User: The target is NAD(P)H-hydrate epimerase from Nitrososphaerota.

Target sequence: MDISVKQMYNIEENGHAMGFLKKFMMENAGAAAARLLDERLEGAPRVLAFAGMGNNGGDALVAARHLAGRGADVTVVLLGNPDGIRTEEARWNWSILEKMPSIKLVSGGSFDASVSPDAIIDGILGTGITGEIREPYLSAIKFINGIQCTKMAIDAPSGLDPQTGEAADPCVKVDFTVTFHRMKEGIPKRKDLTGDVTVQKIGIPPEAEKGVL

Starting minibinder sequence: RYEEILEFLEELDEYIKEHEEEFSDEQITEFLDFYDEFKGEDSDGESRMQDALYFINYFFRNYPKR

Here is the predicted structure of the unmutated complex.
Amino acid sequence: MDISVKQMYNIEENGHAMGFLKKFMMENAGAAAARLLDERLEGAPRVLAFAGMGNNGGDALVAARHLAGRGADVTVVLLGNPDGIRTEEARWNWSILEKMPSIKLVSGGSFDASVSPDAIIDGILGTGITGEIREPYLSAIKFINGIQCTKMAIDAPSGLDPQTGEAADPCVKVDFTVTFHRMKEGIPKRKDLTGDVTVQKIGIPPEAEKGVL
Amino acid sequence: RYEEILEFLEELDEYIKEHEEEFSDEQITEFLDFYDEFKGEDSDGESRMQDALYFINYFFRNYPKR
């Protein structure tokens, strides 16, 4: 069954309270995203991962770490100040990347738009956003849409509201999307933006769904 | 508590809209990204509330005060 965004947040909070912490969910999500992207790539691909400041960004940080471990040439672009990463689990994963000379890290919202990656990870926004898309997200979204390469969205293309299916202007368009645990009600409405969608289980116990579904 | 934090964030949203020239695009993006996600959560979970307090403290510490 497709779920609401609110149901997904409640399920995550219940799992966390049971001791299956959100950091473990994030590890499973990022590992799965990395595997699915790697299956579509050959050799030692150049991967450019855009991370926003919430857990959508955190999942992208984990995916970047896993791809580097699989031999990819990975650059992570964090679209803000690292101190502003909103969650403990995402900050934890950023701290690991800071210890890895094998990954290129860029923060503060700017990035080198002259690069030519083999693949892009869209980890900017996993939720709808009110009003206009502004910097630093605006330039990143325009860059992603203007470049030719393999594109994957984490959870939902940035600019798409996963509850309603309404899209901001601009909205990321990707070749495929990996969404986690269960399908969200708005995502199936926008295959034109999401491409192929995989619903990936991430180890959340069914007991975390009791009283929510 | 979720409802009290939500009311505070609603007031901050209105203030930011009325005083946009006092904020950069980056500051507004950080607030709206957080605020839109927070509204969707609608949860009193302790982890969620701790994240919300972290953001509020970060936002006011790192940006010009009113």

Expert: The structures and binding effects discussed here are all computed, not measured.

User: The binder's Phe34, in helix 2, rests against the target's Arg86. What happens to predicted binding if we go with Phe34Lys?

Expert: It gets far weaker, and the mutant cannot be placed reliably on the target. A likely reason is that lysine removes a flat ring that can lie against arginine and puts one positive charge beside another.

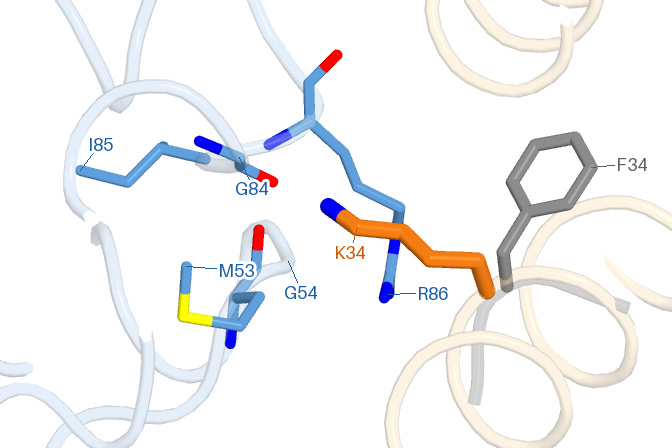
Phe34Lys overlaid on the earlier design's pose near target Arg86, with the old side chain gray, the new one orange and target residues blue. Throughout, dashed lines are the polar contacts of just the one model drawn; the description keeps to bonds found in a majority of the models.

User: Gly45, in a binder loop, only grazes the target's Glu13. Does the Gly45Arg mutant lose predicted affinity?

Expert: Yes, a great deal. Arg45 hydrogen-bonds to the target's Asn14 and Glu13 backbone, but the binder's Glu46 and Ser47 lose their backbone hydrogen bonds to Glu13, and its Arg48 loses one to the backbone of target Tyr9. Glycine probably allows a loop shape that these neighbors depend on.

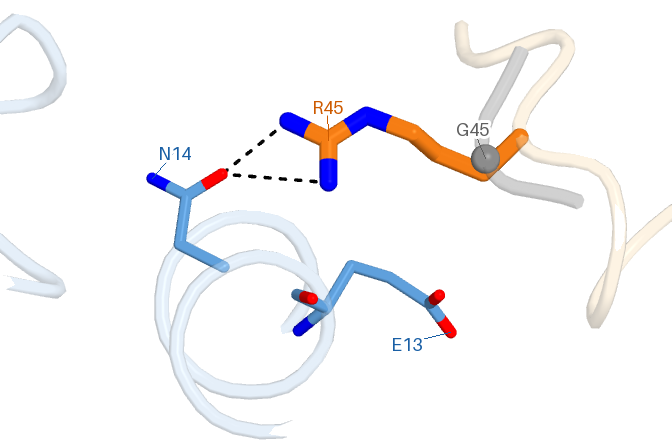
Gly45Arg with target Glu13 and Asn14.

User: The binder's Ser47, in helix 3, touches target His16 and hydrogen-bonds to Lys22 and, through its backbone, Glu13. Would Ser47Tyr be expected to bind less well than the best design so far?

Expert: No, about as well. Tyr47 lies against the target's His16 and Lys22 and hydrogen-bonds to Glu89. Serine's hydrogen bonds disappear, as does that from binder Glu46 to target Glu13, so gains and losses may cancel. Serine stays.

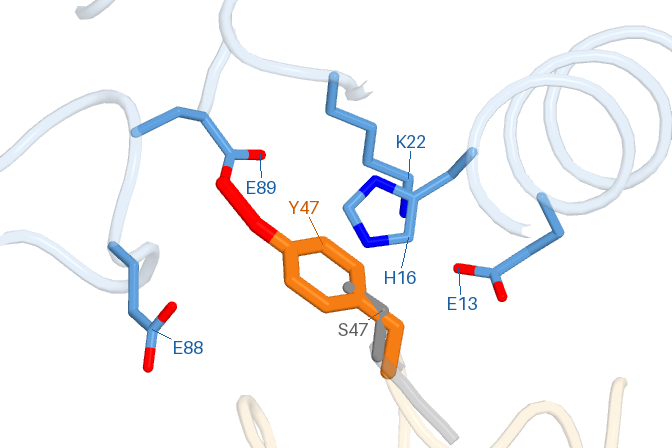
Ser47Tyr with target Glu13, His16, Lys22 and Glu89.

User: Gly40, in the binder's helix 2, makes only faint contact with target Lys6 and Tyr9. What's the predicted binding verdict on Gly40Leu?

Expert: Favorable: stronger binding. Leu40 settles against the target's Tyr9 and Thr127. It probably fills space that glycine leaves empty, burying nonpolar surface, and leucine also suits a helix better. This mutant becomes the best design so far, and Leu40 is carried forward.

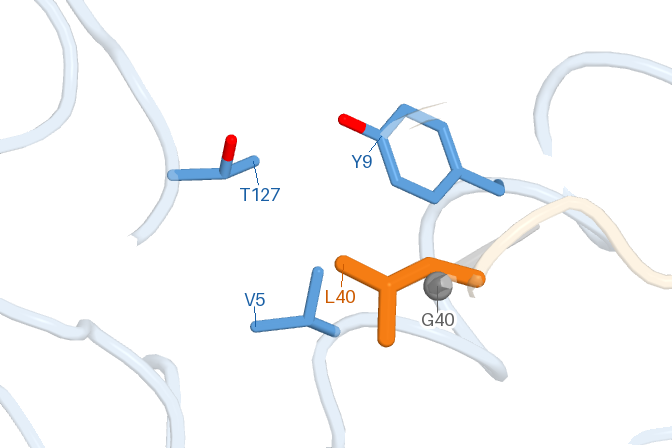
Gly40Leu with target Val5, Tyr9 and Thr127.

User: Asp25, in the binder's helix 2, lies against target Arg134 and forms a salt bridge with it. Does Asp25Gly impair predicted binding?

Expert: Yes, binding is impaired in the prediction. Gly25 has no lasting target contact. The target's Arg134 trades the binder's Glu20 and Ile28 for Leu32, Asp33 and Asp36, and binder Glu26 leaves target Pro136. Glycine's flexibility may loosen this part of the helix. Asp25 stays.

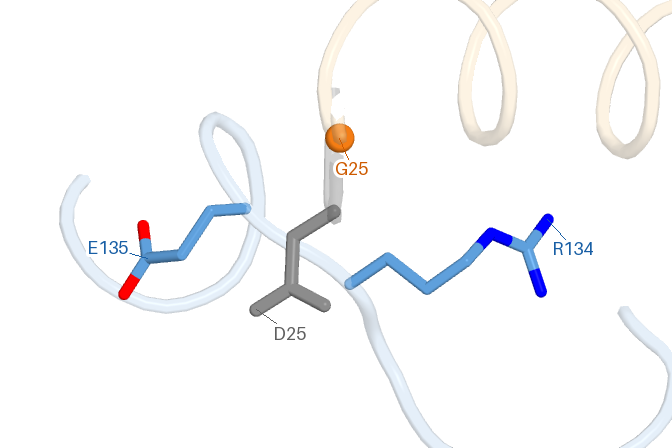
Asp25Gly with target Arg134 and Glu135.

User: The binder's Tyr54, in helix 3, leans on target Arg91 and hydrogen-bonds to the Asp83 backbone. Characterize the computed effect of Tyr54Arg on binding.

Expert: Neutral: predicted binding is essentially unaltered. Arg54 hydrogen-bonds to the backbone of target Asp83 and Ile85, and binder Asp51 gains a salt bridge to target Arg91. Like charges now meet at Arg91, however, and binder Ser47 loses its hydrogen bonds, which may offset the gains. The mutation is not kept.

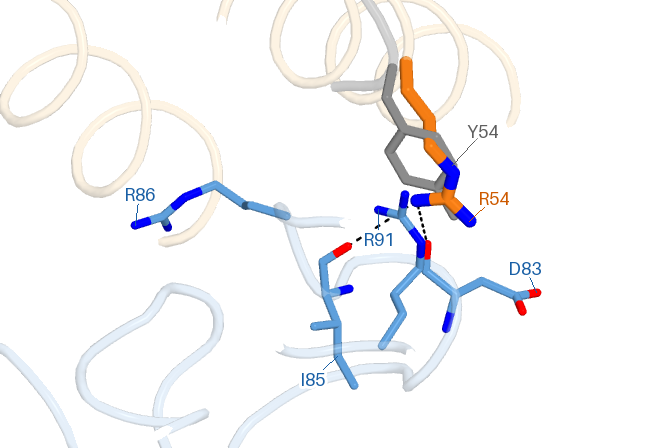
Tyr54Arg with target Asp83, Ile85, Arg86 and Arg91.

User: Back at the binder's Phe34, against target Arg86, what happens to modelled binding with Phe34Ile?

Expert: It gets much weaker, with no dependable bound arrangement. Isoleucine is uncharged, so repulsion alone cannot account for this position's sensitivity. Losing the ring, which both mutations remove, is the likelier cause.

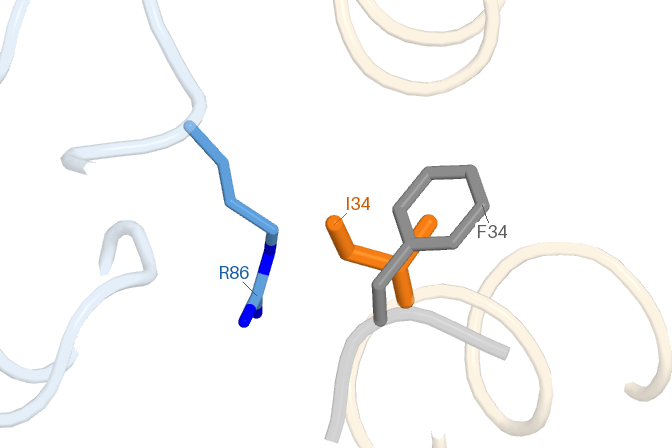
Phe34Ile overlaid on the earlier design's pose, with target Arg86.

User: The binder's Asp25 still pairs with target Arg134. Does the Asp25Ser mutant lose predicted affinity?

Expert: No, affinity is predicted to hold, although Ser25 merely brushes the target's Arg134 and Glu135. The salt bridge therefore looks dispensable, and the loss with glycine more plausibly comes from flexibility or the rearrangement around Arg134. With nothing gained, aspartate remains.

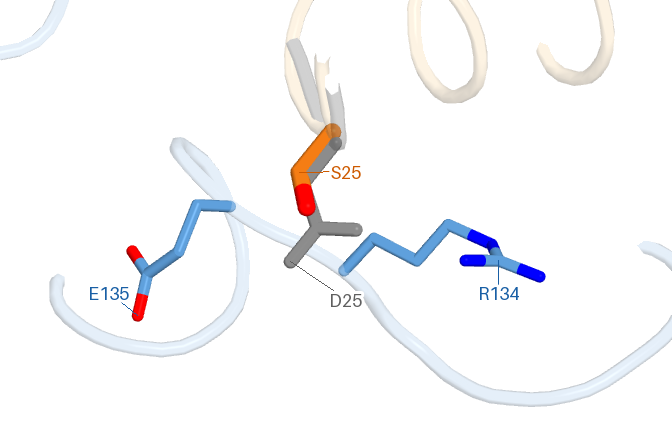
Asp25Ser with target Arg134 and Glu135.

User: Ile28, in the binder's helix 2, also touches target Arg134. Would Ile28Leu be expected to bind less well than the best design so far?

Expert: No, about as well. Leu28 makes the same contact, suggesting that either hydrophobic shape can support the arginine's long side chain. Ile28 is retained.

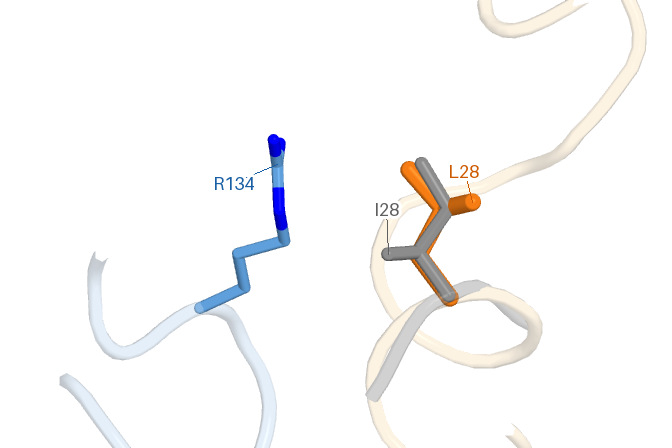
Ile28Leu with target Arg134.

User: The binder's Thr29, in helix 2, hydrogen-bonds to the backbone of target Glu135 and sits against Pro136 and Tyr137. What's the predicted verdict on Thr29Phe?

Expert: Unfavorable: much weaker binding. Phe29 touches the target's Ile129, Ile133, Arg134 and Tyr137, but gives up the hydrogen bond and Pro136, while binder Asp25 loses its close fit against Arg134. The site seems to suit a small hydroxyl-bearing residue, and extra hydrophobic contact does not compensate.

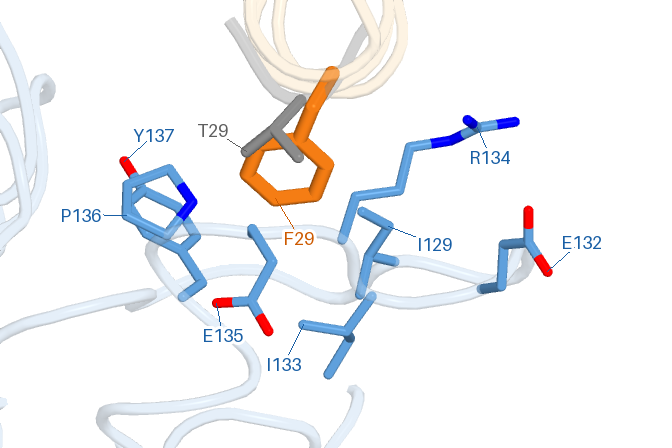
Thr29Phe with target Ile129, Ile133, Arg134, Glu135, Pro136 and Tyr137.

User: The binder's Tyr54 touches target Arg91 and hydrogen-bonds to the Asp83 backbone. Does Tyr54Phe impair predicted binding?

Expert: No, binding is left intact in the prediction. Phe54 keeps the Arg91 contact without the hydrogen bond, and binder Arg48 gains a backbone hydrogen bond to target Glu13. The hydroxyl appears optional, but removing it brings no advantage, so tyrosine stays.

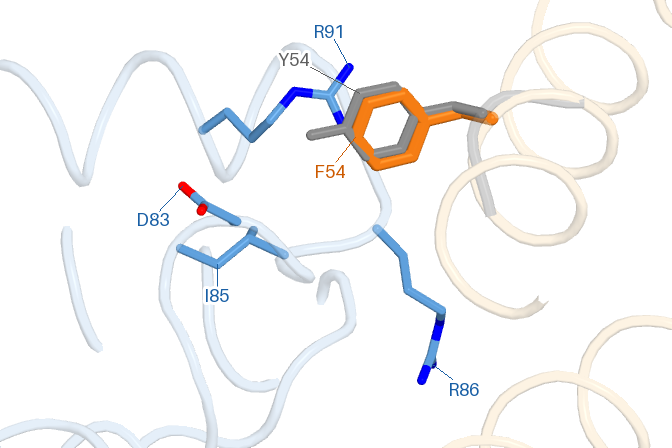
Tyr54Phe with target Asp83, Ile85, Arg86 and Arg91.

User: Characterize the computed effect of Tyr54Trp, which replaces that same tyrosine between target Asp83 and Arg91.

Expert: Neutral: modelled binding is about the same. Trp54 spreads over the target's Gly84, Ile85, Arg86 and Arg91 and drops the hydrogen bond to Asp83. There seems to be room for a larger ring but no net reward, and it is not adopted.

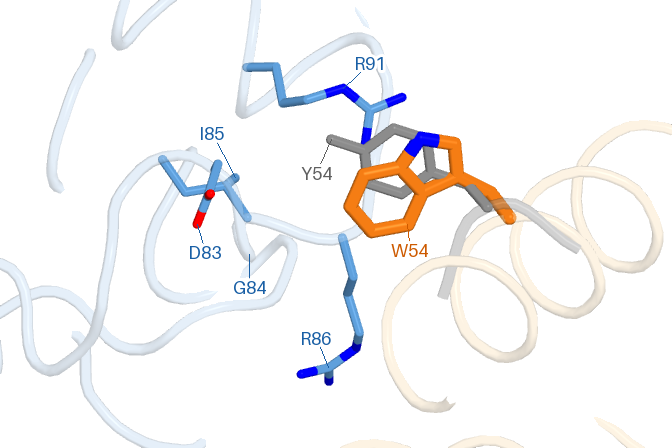
Tyr54Trp with target Asp83, Gly84, Ile85, Arg86 and Arg91.

User: What happens to predicted binding if the binder's Phe34, beside target Arg86, is changed by Phe34Met?

Expert: It falls sharply, and again no trustworthy complex emerges. Even a long, flexible hydrophobic residue cannot stand in. Together with lysine and isoleucine, this points to a need for the aromatic ring, whether to meet Arg86 or to support the binder's own fold.

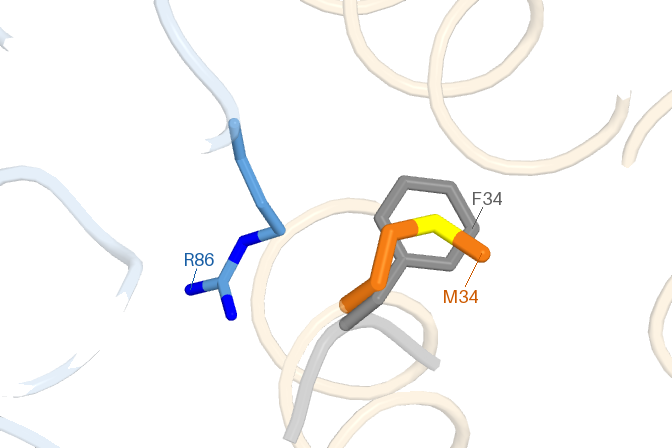
Phe34Met overlaid on the earlier design's pose, with target Arg86.

User: In the best design so far, the binder's Arg48, in helix 3, only skims target Glu13 and Lys22. Does the Arg48His mutant lose predicted affinity?

Expert: No, it is predicted to gain affinity. His48 hydrogen-bonds to Glu13 through its backbone, and the binder's Leu40, Glu41 and Ser47 gain contact with the target's Val5, Glu13 and Lys22, respectively. A shorter, mostly neutral side chain may let this region sit closer, with less repulsion from Lys22. His48 joins Leu40 in the best design so far.

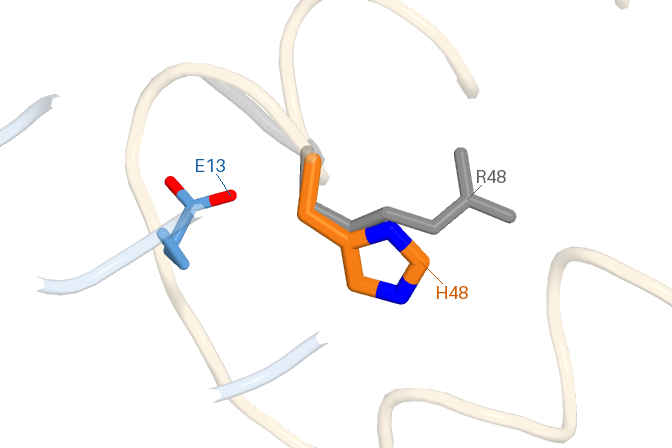
Arg48His with target Glu13.

User: The binder's Asp36, in helix 2, contacts target Ile129 and Thr130, hydrogen-bonding to the latter's side chain and backbone. Would Asp36Lys be expected to bind less well than the best design so far?

Expert: Yes, less well. Lys36 still touches Thr130 and forms a salt bridge with target Asp161, but the hydrogen bonds and Ile129 contact vanish. The binder's Glu41 and Ser47 also ease away from target Glu13 and Lys22. A short hydrogen-bond acceptor probably grips this target loop better, so Asp36 stays.

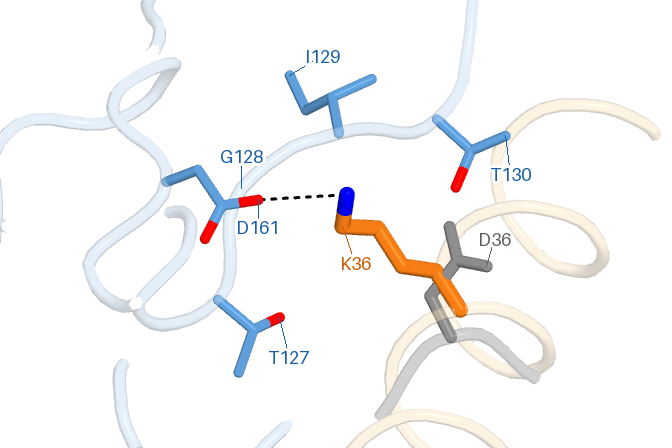
Asp36Lys with target Ile129, Thr130 and Asp161.

User: What's the predicted binding verdict on Tyr54His, at the binder tyrosine that meets target Arg91 and the Asp83 backbone?

Expert: Unfavorable: weaker binding. His54 touches and hydrogen-bonds to Arg91 but no longer reaches Asp83. Farther away, binder Leu40 loses target Val5, and binder Glu41 and His48 lose interactions with target Glu13. Since arginine, phenylalanine and tryptophan are tolerated, histidine may be too small, though the local contacts do not explain the distant losses. It is not kept.

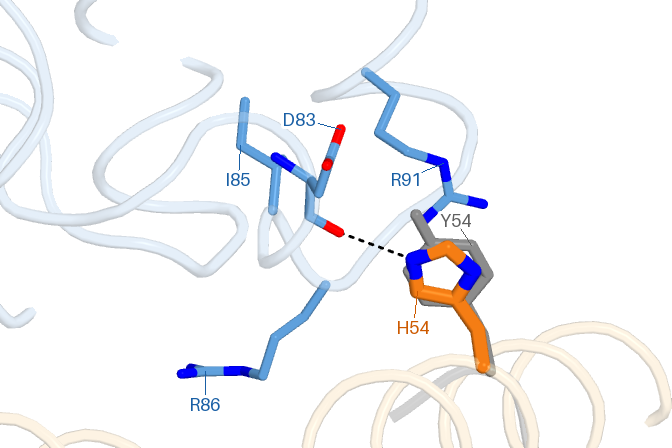
Tyr54His with target Asp83, Ile85, Arg86 and Arg91.

User: Arg1, at the binder's flexible N-terminus, has no persistent contact with the target. Does Arg1Met impair predicted binding?

Expert: No, predicted binding is much the same. Met1 also stays clear of the target, which probably explains the indifference. Arg1 remains.

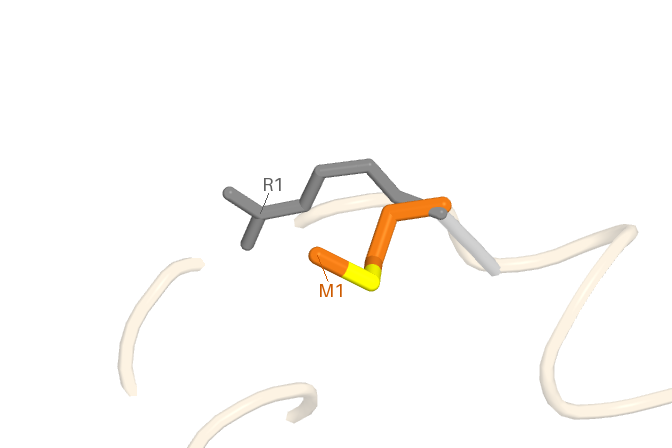
Arg1Met, with no target residue near enough to be drawn.

User: The binder's Asp33, in helix 2, forms a salt bridge with target Arg86 and both touches and hydrogen-bonds to Tyr137. Characterize the computed effect of Asp33Asn.

Expert: Unfavorable: predicted binding suffers badly. Asn33 abandons both partners and hydrogen-bonds to target Arg134, which shifts from the binder's Glu20 and Asp25 toward Leu32 and Asp36. Binder Leu40 picks up target Gly128. Asparagine is nearly the same size as aspartate, so the negative charge is probably what anchors this position. Asp33 stays.

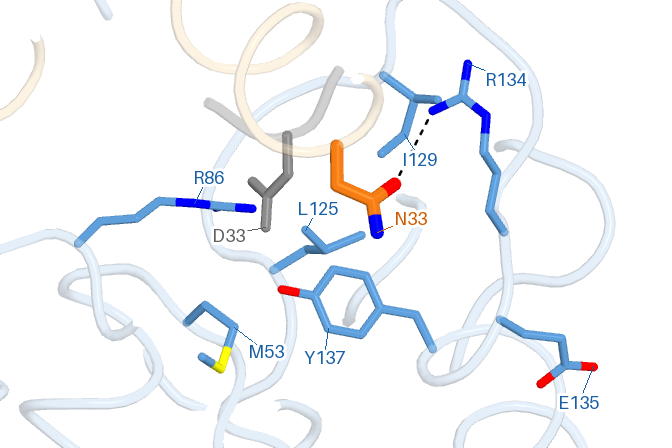
Asp33Asn with target Arg86, Arg134 and Tyr137.

User: Which design comes out best overall?

Expert: The one carrying Gly40Leu and Arg48His. It is predicted to bind far better than the starting design, with a confidently modelled interface.

Final sequence: RYEEILEFLEELDEYIKEHEEEFSDEQITEFLDFYDEFKLEDSDGESHMQDALYFINYFFRNYPKR

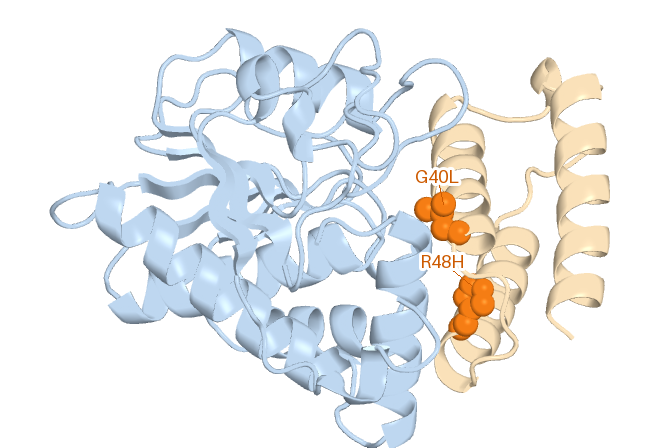
The final complex, with the target pale blue, the binder pale orange and the side chains changed from the start as orange spheres.

User: What does this target want from a binder?

Expert: The predictions favor a binder whose helix 2 meets the target's Arg86 with aromatic Phe34 and negatively charged Asp33, the latter also bonding to target Tyr137. They favor small hydrogen-bonding residues along the neighboring target loop: Thr29 for the Glu135 backbone and Asp36 for Thr130.

Further along, they favor hydrophobic Leu40 against the target's Val5, Tyr9 and Thr127, glycine at binder position 45, and histidine over arginine at 48, near target Glu13. Binder position 54 accepts large aromatics or arginine beside target Arg91, while 1, 25, 28 and 47 each tolerate a substitution.

In the binder, the predictions argue against removing the ring at 34 or the charge at 33, adding bulk at 29 or 45, and placing glycine at 25, lysine at 36 or histidine at 54. New contacts tend not to pay when they displace existing hydrogen bonds.